The target was the ubiquinol-cytochrome c chaperone domain-containing protein from Theileria orientalis.

Target sequence: MEKVHPFMLICNTRTETPQYMEYFSLEFNNQTSKLLFTILHIWFIHRGFHRNNLETRKMLIWEHLWDRMRDILIASGGDSDTYERKLVDMQSRTFGLCLSFDEAFDFYNENGDPKMIKKIISRAFYNSENDGYGSENVDRLTFYSIMMESFMTQLPKRELKYGLFQWLVS

Starting minibinder sequence: MSDKKEQKEFMKKLAKGAIEFLEFIINVREEQNGTSDENEEFREKLKELKEMFEKNPDDPKKLREIDRKLLEILMKIFRNAA

The two are predicted to dock like this:
Amino acid sequence: MEKVHPFMLICNTRTETPQYMEYFSLEFNNQTSKLLFTILHIWFIHRGFHRNNLETRKMLIWEHLWDRMRDILIASGGDSDTYERKLVDMQSRTFGLCLSFDEAFDFYNENGDPKMIKKIISRAFYNSENDGYGSENVDRLTFYSIMMESFMTQLPKRELKYGLFQWLVS
Amino acid sequence: MSDKKEQKEFMKKLAKGAIEFLEFIINVREEQNGTSDENEEFREKLKELKEMFEKNPDDPKKLREIDRKLLEILMKIFRNAA
Repeated sequence: MEKVHPFMLICNTRTETPQYMEYFSLEFNNQTSKLLFTILHIWFIHRGFHRNNLETRKMLIWEHLWDRMRDILIASGGDSDTYERKLVDMQSRTFGLCLSFDEAFDFYNENGDPKMIKKIISRAFYNSENDGYGSENVDRLTFYSIMMESFMTQLPKRELKYGLFQWLVS
Repeated sequence: MSDKKEQKEFMKKLAKGAIEFLEFIINVREEQNGTSDENEEFREKLKELKEMFEKNPDDPKKLREIDRKLLEILMKIFRNAA
């Protein structure tokens, strides 16, 4: 738990700064868009951990996200049985999305073909089928995601392991 | 894979997109912290990379060099924050 708290702070510097979501034409005040943007950034860190075989950190960063999601659901004021069912559904959908990203980025890194990345970004963030080849918004987020995945997977293991990086605005 | 033209066009779009994003990052840094010698140095490096791109937009070796140098700038921005 404590070993991944700095990574959650790093993600927050990007996801809690409206200018970044606005740069990708994502609505900062839309909870679903904000959650998806957060999931994407945790996934970038996940890719770094995965590349470096940091399996315990890989699992713990997701558990920290689940704890945060649970707190949000509890604060929204509803039935406790509904919270737990919603959380399980959110986890299942999140893991499905991340597996799709893993497949798409592995394919891109091996073949230089971004089509799978564009398709997943278009559907997940912009609710659009087959728009991945012409949309400026999809292209922007795709370029950003490729750069960030490359940054995380090329970061030296020691710097990654101890969080010696920041996605800083300040 | 068989579509080398598509991959070359994507490499050009990626280089342009990365330059635009790094300019955005530098602008946000200046809005929050004011001008700095470090940010001016990054802007000069980006200007050089934009000129290299404009002179060699279809050369895959130059595009890879531009992408590598853009990643180096990104690494400096994000690593220096710690």

All structures and outcomes described here are computed predictions, and no affinity was measured.

The first trial made the replacements Gly17Phe and Leu71Met in the binder, and gave a better predicted binder. Gly17, in helix 1, had only grazed the target's Phe143, whereas the new ring lay against target residues Glu136, Asp139, Arg140 and Phe143. Nearby, the binder's Lys13 and Lys16 gained salt bridges, and its Glu20 a hydrogen bond. In helix 3, Leu71 had rested on target Phe151, but methionine made only light contacts. Filling the space beside the glycine seemed the likelier cause, although neither replacement was tested alone. This design became the parent, the running best on which further trials were built.

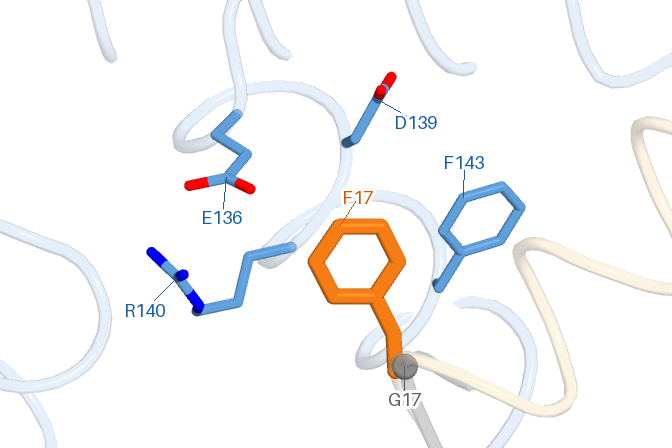
Gly17Phe, with the old residue in gray, the new side chain in orange, and target residues Glu136, Asp139, Arg140 and Phe143 in blue. These views use one predicted model apiece and draw its polar contacts as dashes; the text goes by what most predictions agree on, which may be fewer bonds.

In the second trial, Glu31Gln left predicted affinity about the same. Both the acid and the amide merely brushed target Gln19 from helix 1, suggesting that charge mattered little here. The parent was retained.

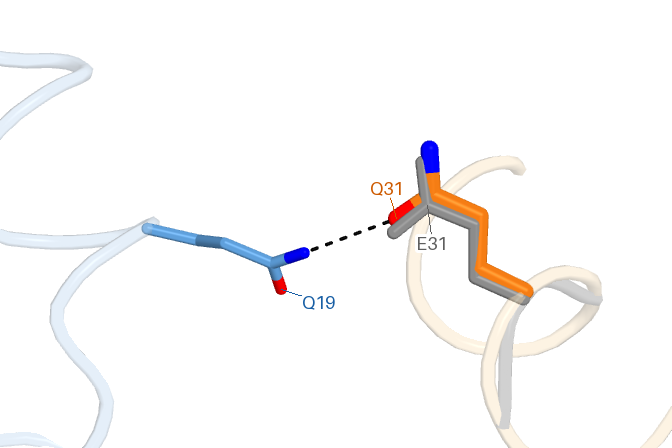
Glu31Gln beside the target's Gln19.

The third trial combined Lys13Glu, Phe78Tyr and Asn80Lys, and ranked worse. Glu13 still touched target Phe143 but lacked the lysine's salt bridge to target Asp139. Tyr78, in helix 3, preserved the phenylalanine's contacts and added a hydrogen bond to target Arg14. In the following loop, Lys80 lay along target residues Leu164, Phe165 and Gln166, without the backbone hydrogen bond that Asn80 had made to Leu164. The cost could not be assigned to any one replacement, and none was kept.

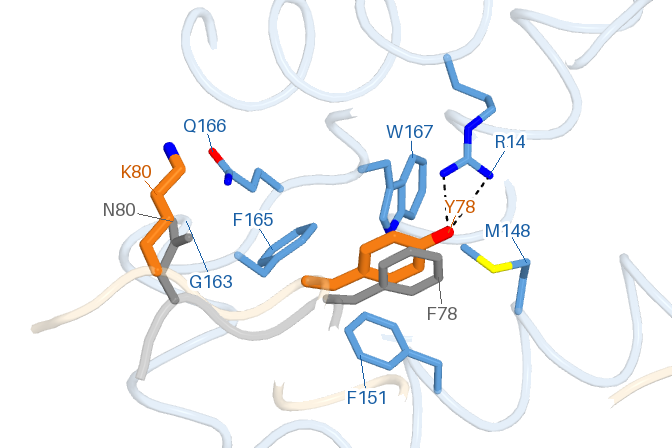
Phe78Tyr and Asn80Lys among target residues including Arg14, Phe151, Phe165, Gln166 and Trp167.

Ala82Asn, the fourth trial, made no appreciable difference to the ranking and was not adopted. Neither residue held a lasting contact with the target from this position at the binder's C terminus.

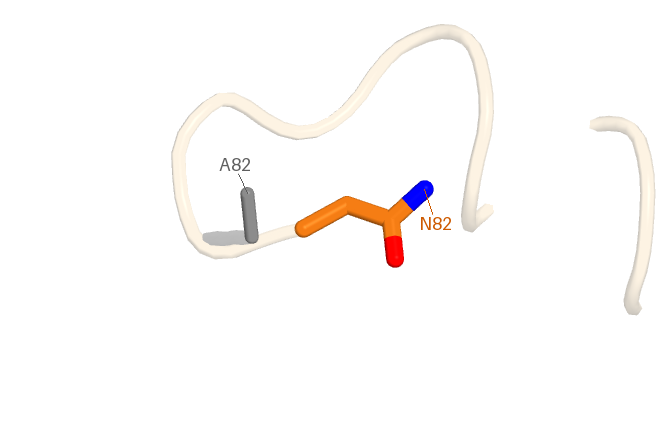
Ala82Asn, with no target residue near enough to be drawn.

With Lys16Leu, Phe21Ser and Ile25Tyr, the fifth trial produced a design far less likely to bind, by the model. It could not be placed reliably on the target, so only the parent's contacts offered clues. There, Lys16 paired with target Glu136, Ile25 met target Tyr20, and Phe21 sat among the target's Tyr23, Tyr144 and Met147. A small polar serine would be expected to fill that hydrophobic site poorly, but the other two changes in helix 1 may also have contributed. The parent stood.

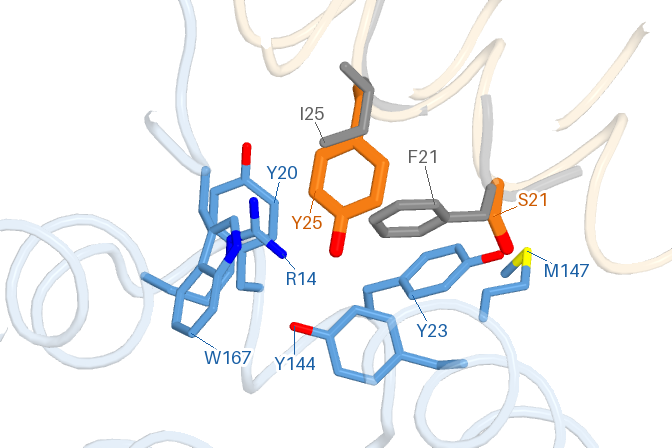
Ile25Tyr and Phe21Ser laid onto the parent's pose, with target residues Arg14, Tyr20, Tyr23, Tyr144, Met147 and Trp167.

The sixth trial, Lys13Tyr with Arg29Glu, yielded a poorer predicted binder and was set aside. Both helix 1 positions kept their packing partners, target Phe143 and Val169 respectively. However, the salt bridge from position 13 to target Asp139 disappeared, as did the hydrogen bond from binder Glu20 to target Tyr23. These losses or the charge reversal at position 29 might have been responsible, but the contacts did not settle the matter.

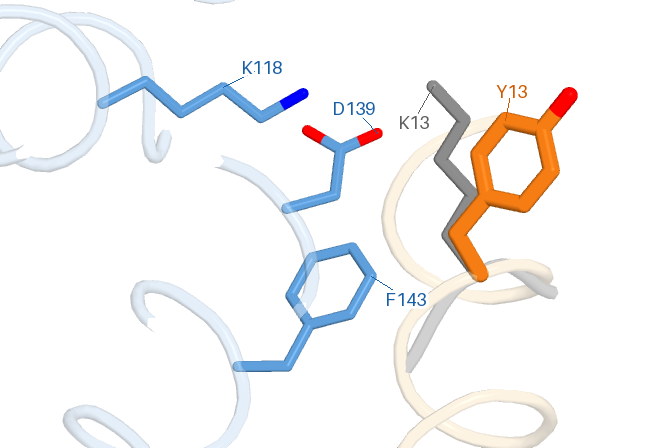
Lys13Tyr near the target's Lys118, Asp139 and Phe143.

Phe78Tyr alone, in the seventh trial, ranked about level with the parent and was not kept. Either ring nestled against target residues Met148, Phe151, Gln166 and Trp167. Tyrosine added hydrogen bonds to target Arg14 and the Trp167 backbone, which perhaps only repaid the cost of taking its hydroxyl out of water. The result pointed toward Lys13Glu, Asn80Lys or the combination as the source of the third trial's decline.

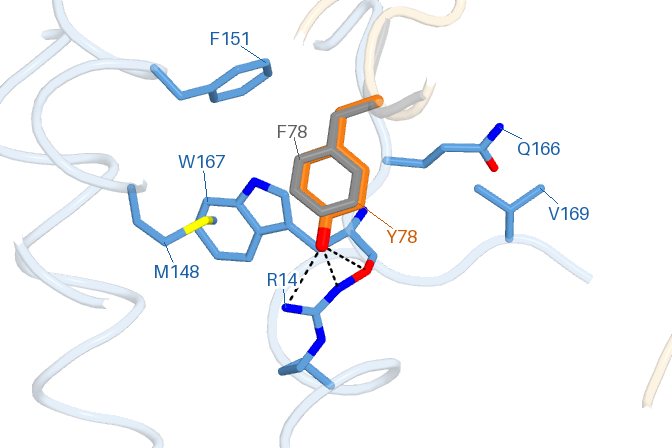
Phe78Tyr with target residues Arg14, Met148, Phe151, Gln166, Trp167 and Val169.

The eighth trial introduced Glu20Asp, Phe21His and Val28Lys into helix 1, and predicted affinity decreased sharply. No dependable bound arrangement emerged, and the variant was dropped. In the parent, Glu20 reached target Tyr23 and Arg140, which a shorter acid might fail to do, while Val28 skimmed target Tyr20 and Leu168. As in the fifth trial, a more polar residue had displaced Phe21 from its hydrophobic site. This implicated the phenyl ring as an anchor, without isolating its effect.

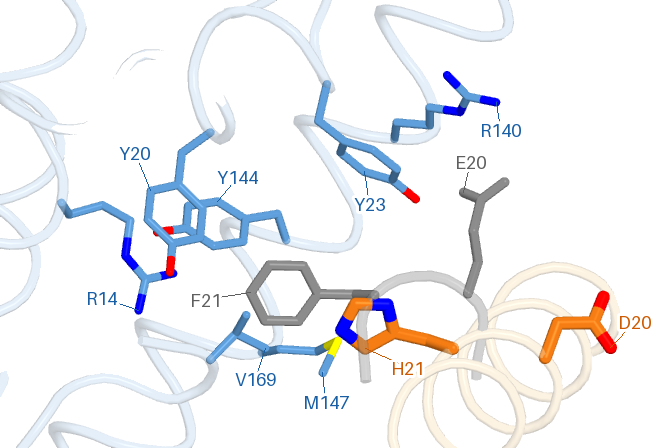
Phe21His and Glu20Asp with target residues including Tyr20, Tyr23, Arg140, Tyr144 and Met147.

In the ninth trial, the Leu14Tyr variant was predicted to bind better and became the parent. Leucine had engaged only target Phe143, whereas tyrosine extended from helix 1 across Phe143, Ile146 and Met147. The binder's Phe17 also gained contact with target Tyr144 and Met147. Broader coverage of this nonpolar patch probably explained the gain. The salt bridges of binder Lys13 and Lys16 were lost at the same time, suggesting that they were dispensable.

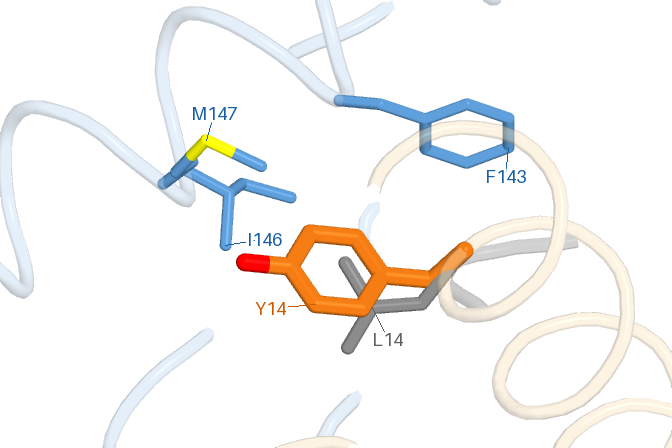
Leu14Tyr beside the target's Phe143, Ile146 and Met147.

Phe78Leu, the tenth trial, left predicted binding essentially unchanged, and the parent remained. Leucine gave up target Met148 but still met Phe151, Gln166 and Trp167, and the backbone hydrogen bond with target Gln166 survived. An aromatic ring appeared unnecessary at this position.

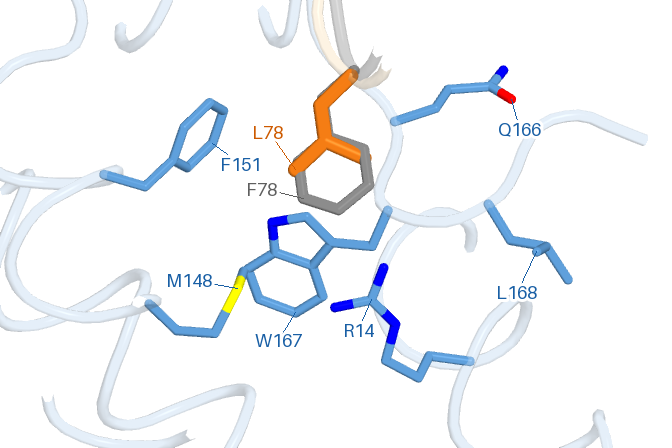
Phe78Leu among target residues Arg14, Met148, Phe151, Gln166, Trp167 and Leu168.

The eleventh trial brought together Phe17Tyr, Ala18Asn and Phe24Met, and the design ranked worse. Tyr17 lost the phenylalanine's contacts with target Tyr144 and Met147 and lay instead toward Glu136 and Asp139. Where Ala18 had scarcely reached target Met147, asparagine pressed against it and hydrogen-bonded to the target's Phe143 backbone. Met24 retained target Tyr20 and Tyr23 but lost Gln19. Added polarity beside a hydrophobic patch and removal of the ring at position 24 were both plausible costs. All three replacements were discarded.

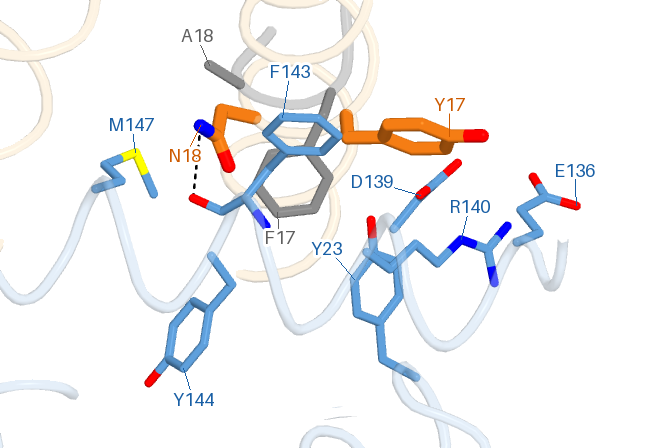
Phe17Tyr and Ala18Asn with target residues including Glu136, Asp139, Arg140, Phe143, Tyr144 and Met147.

When the twelfth trial made Phe24Gln alone, predicted affinity decreased. The binder's Phe24 had spread from helix 1 over target Gln19, Tyr20 and Tyr23, while glutamine found no stable partner. A flexible amide apparently could not substitute for a broad ring against the two tyrosines, and the phenylalanine stayed.

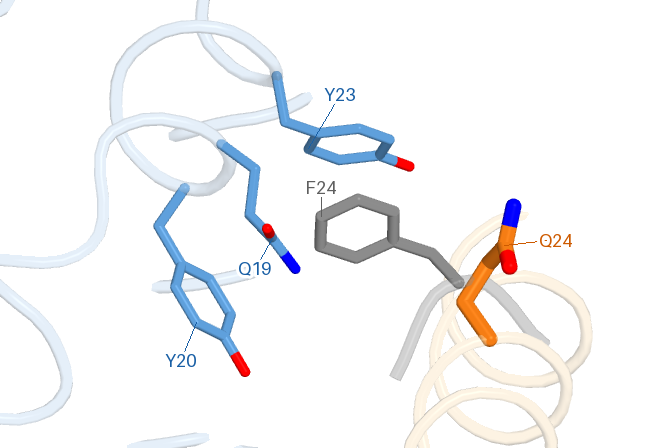
Phe24Gln beside target residues Gln19, Tyr20 and Tyr23.

Ile25Asp, in the thirteenth trial, increased predicted affinity and was carried forward. In the parent, the isoleucine made only glancing contact with target Tyr20. Aspartate lay against that tyrosine, hydrogen-bonded to it and formed a salt bridge with target Arg14. One helical turn away, binder Arg29 gained a hydrogen bond to the target's Trp167 backbone, though it also came near the like charge of Arg14. The carboxylate probably suited this site because a cation and a hydrogen-bond donor were both within reach.

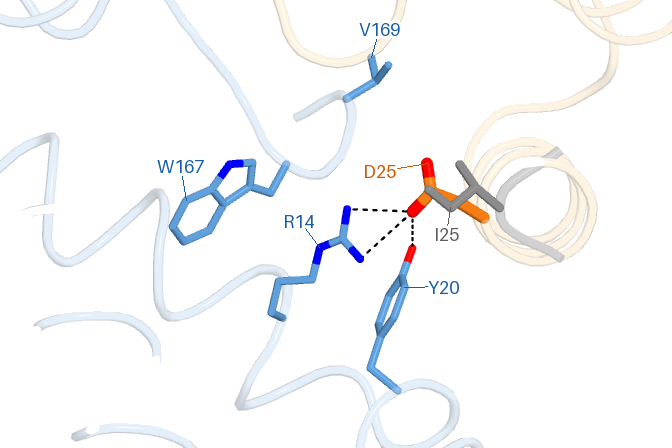
Ile25Asp with the target's Arg14, Tyr20, Trp167 and Val169.

The fourteenth trial, Phe24Leu, made the design less likely to bind, by the model, and was not retained. Of the ring's target partners, leucine held Tyr23 and lost Gln19 and Tyr20. Taken with the glutamine and methionine variants, this suggested that binder position 24 needed the reach and flat face of a ring, and that hydrophobicity alone was insufficient.

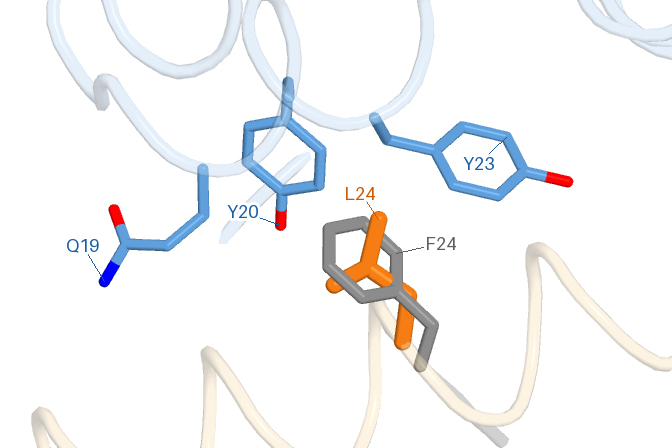
Phe24Leu beside target residues Gln19, Tyr20 and Tyr23.

Lys13Gly, Leu74Tyr and Ile77Met together gave a better predicted binder in the fifteenth trial, and all three passed into the parent. Tyr74, in helix 3, kept the leucine's contacts with target Met147 and Phe151 and added a hydrogen bond to target Ser150. Gly13 surrendered most of the lysine's contact with target Phe143, and position 77 remained at the fringe of the interface. The binder's Leu22 and Phe78 also closed onto target Met147. Tyr74 offered the most evident explanation, pairing nonpolar contact with a polar bond, but it was not tested separately.

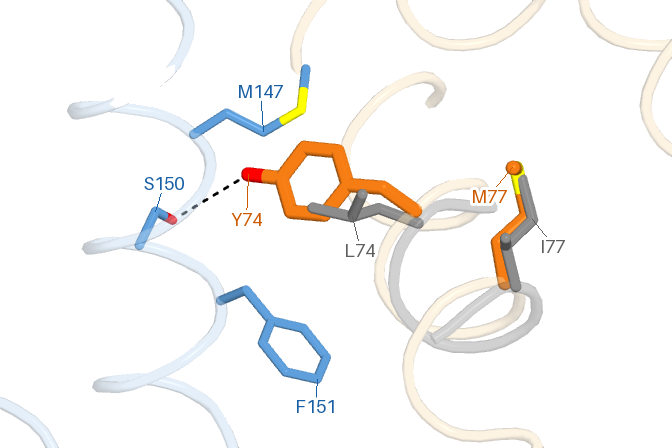
Leu74Tyr and Ile77Met with the target's Met147, Ser150 and Phe151.

In the sixteenth trial, Phe78Val ranked about the same as the parent, which was kept. Valine lost the ring's contacts with target Met147 and Met148, yet preserved those with Phe151 and Trp167, along with the backbone hydrogen bond to Gln166. Every residue tried at binder position 78 shared these surviving interactions, which may explain its tolerance.

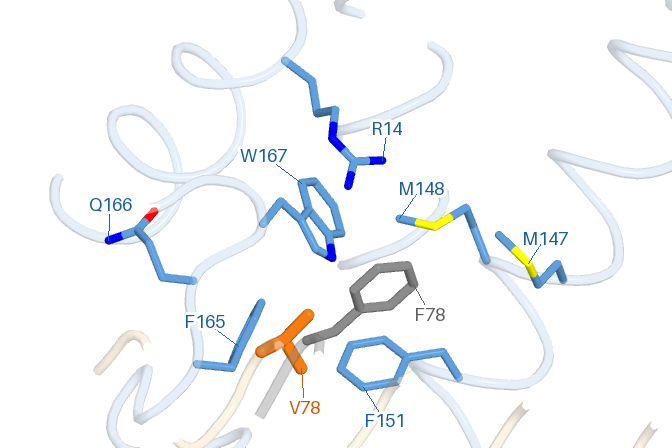
Phe78Val among target residues including Met147, Met148, Phe151, Gln166 and Trp167.

The seventeenth trial, Gln32Met, had little effect on predicted affinity. Glutamine had lightly touched target Thr17 and Leu168 from near the end of helix 1, and methionine settled more fully against Leu168. That peripheral contact apparently added little, and the replacement was not adopted.

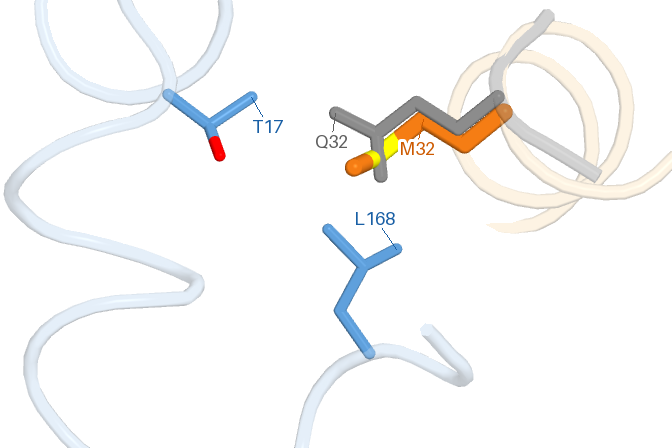
Gln32Met near the target's Thr17 and Leu168.

The best design overall came from the fifteenth trial and carried Lys13Gly, Leu14Tyr, Gly17Phe, Ile25Asp, Leu71Met, Leu74Tyr and Ile77Met. It ranked far better than the starting design, and its interface was predicted with confidence.

Final minibinder sequence: MSDKKEQKEFMKGYAKFAIEFLEFDINVREEQNGTSDENEEFREKLKELKEMFEKNPDDPKKLREIDRKLMEIYMKMFRNAA

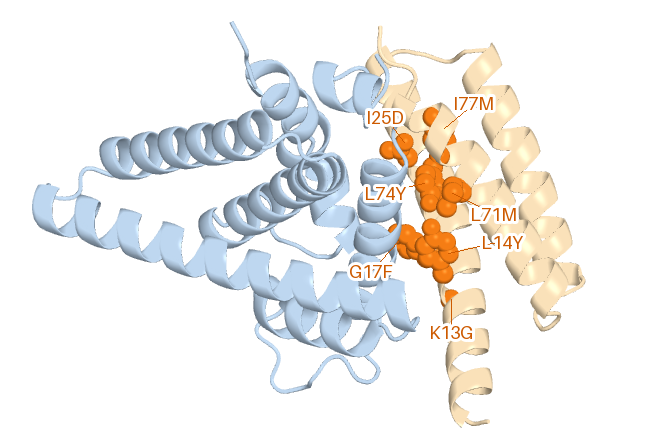
The whole final complex, with the target in pale blue, the binder in pale orange and the side chains that differ from the start as orange spheres.

Against this target, the predictions favored a row of aromatic side chains along the binder's helix 1. Phe10, Tyr14, Phe17 and Phe21 covered the target surface around Phe143, Tyr144 and Met147, and the binder's Phe24 continued the row onto target Tyr20 and Tyr23. Single replacements supported the rings at positions 14 and 24. The evidence for positions 17 and 21 came from combined changes, and position 10 was never varied. Beside this row, the predictions favored aspartate at binder position 25, facing target Arg14 and Tyr20.

On helix 3, the best design surrounded target Phe151 with Tyr74, Met75, Phe78 and Arg79, the tyrosine also bonding to target Ser150 and the arginine to target Glu159. Binder position 78 accepted aromatic or aliphatic side chains, all of which kept its backbone paired with target Gln166. The replacements tried at binder positions 31, 32 and 82 offered little, and an extra hydrogen bond did not by itself ensure a better ranking. The changes to avoid, by these predictions, were loss of the ring at binder position 24 and, on less direct evidence, a small or polar residue in place of Phe21.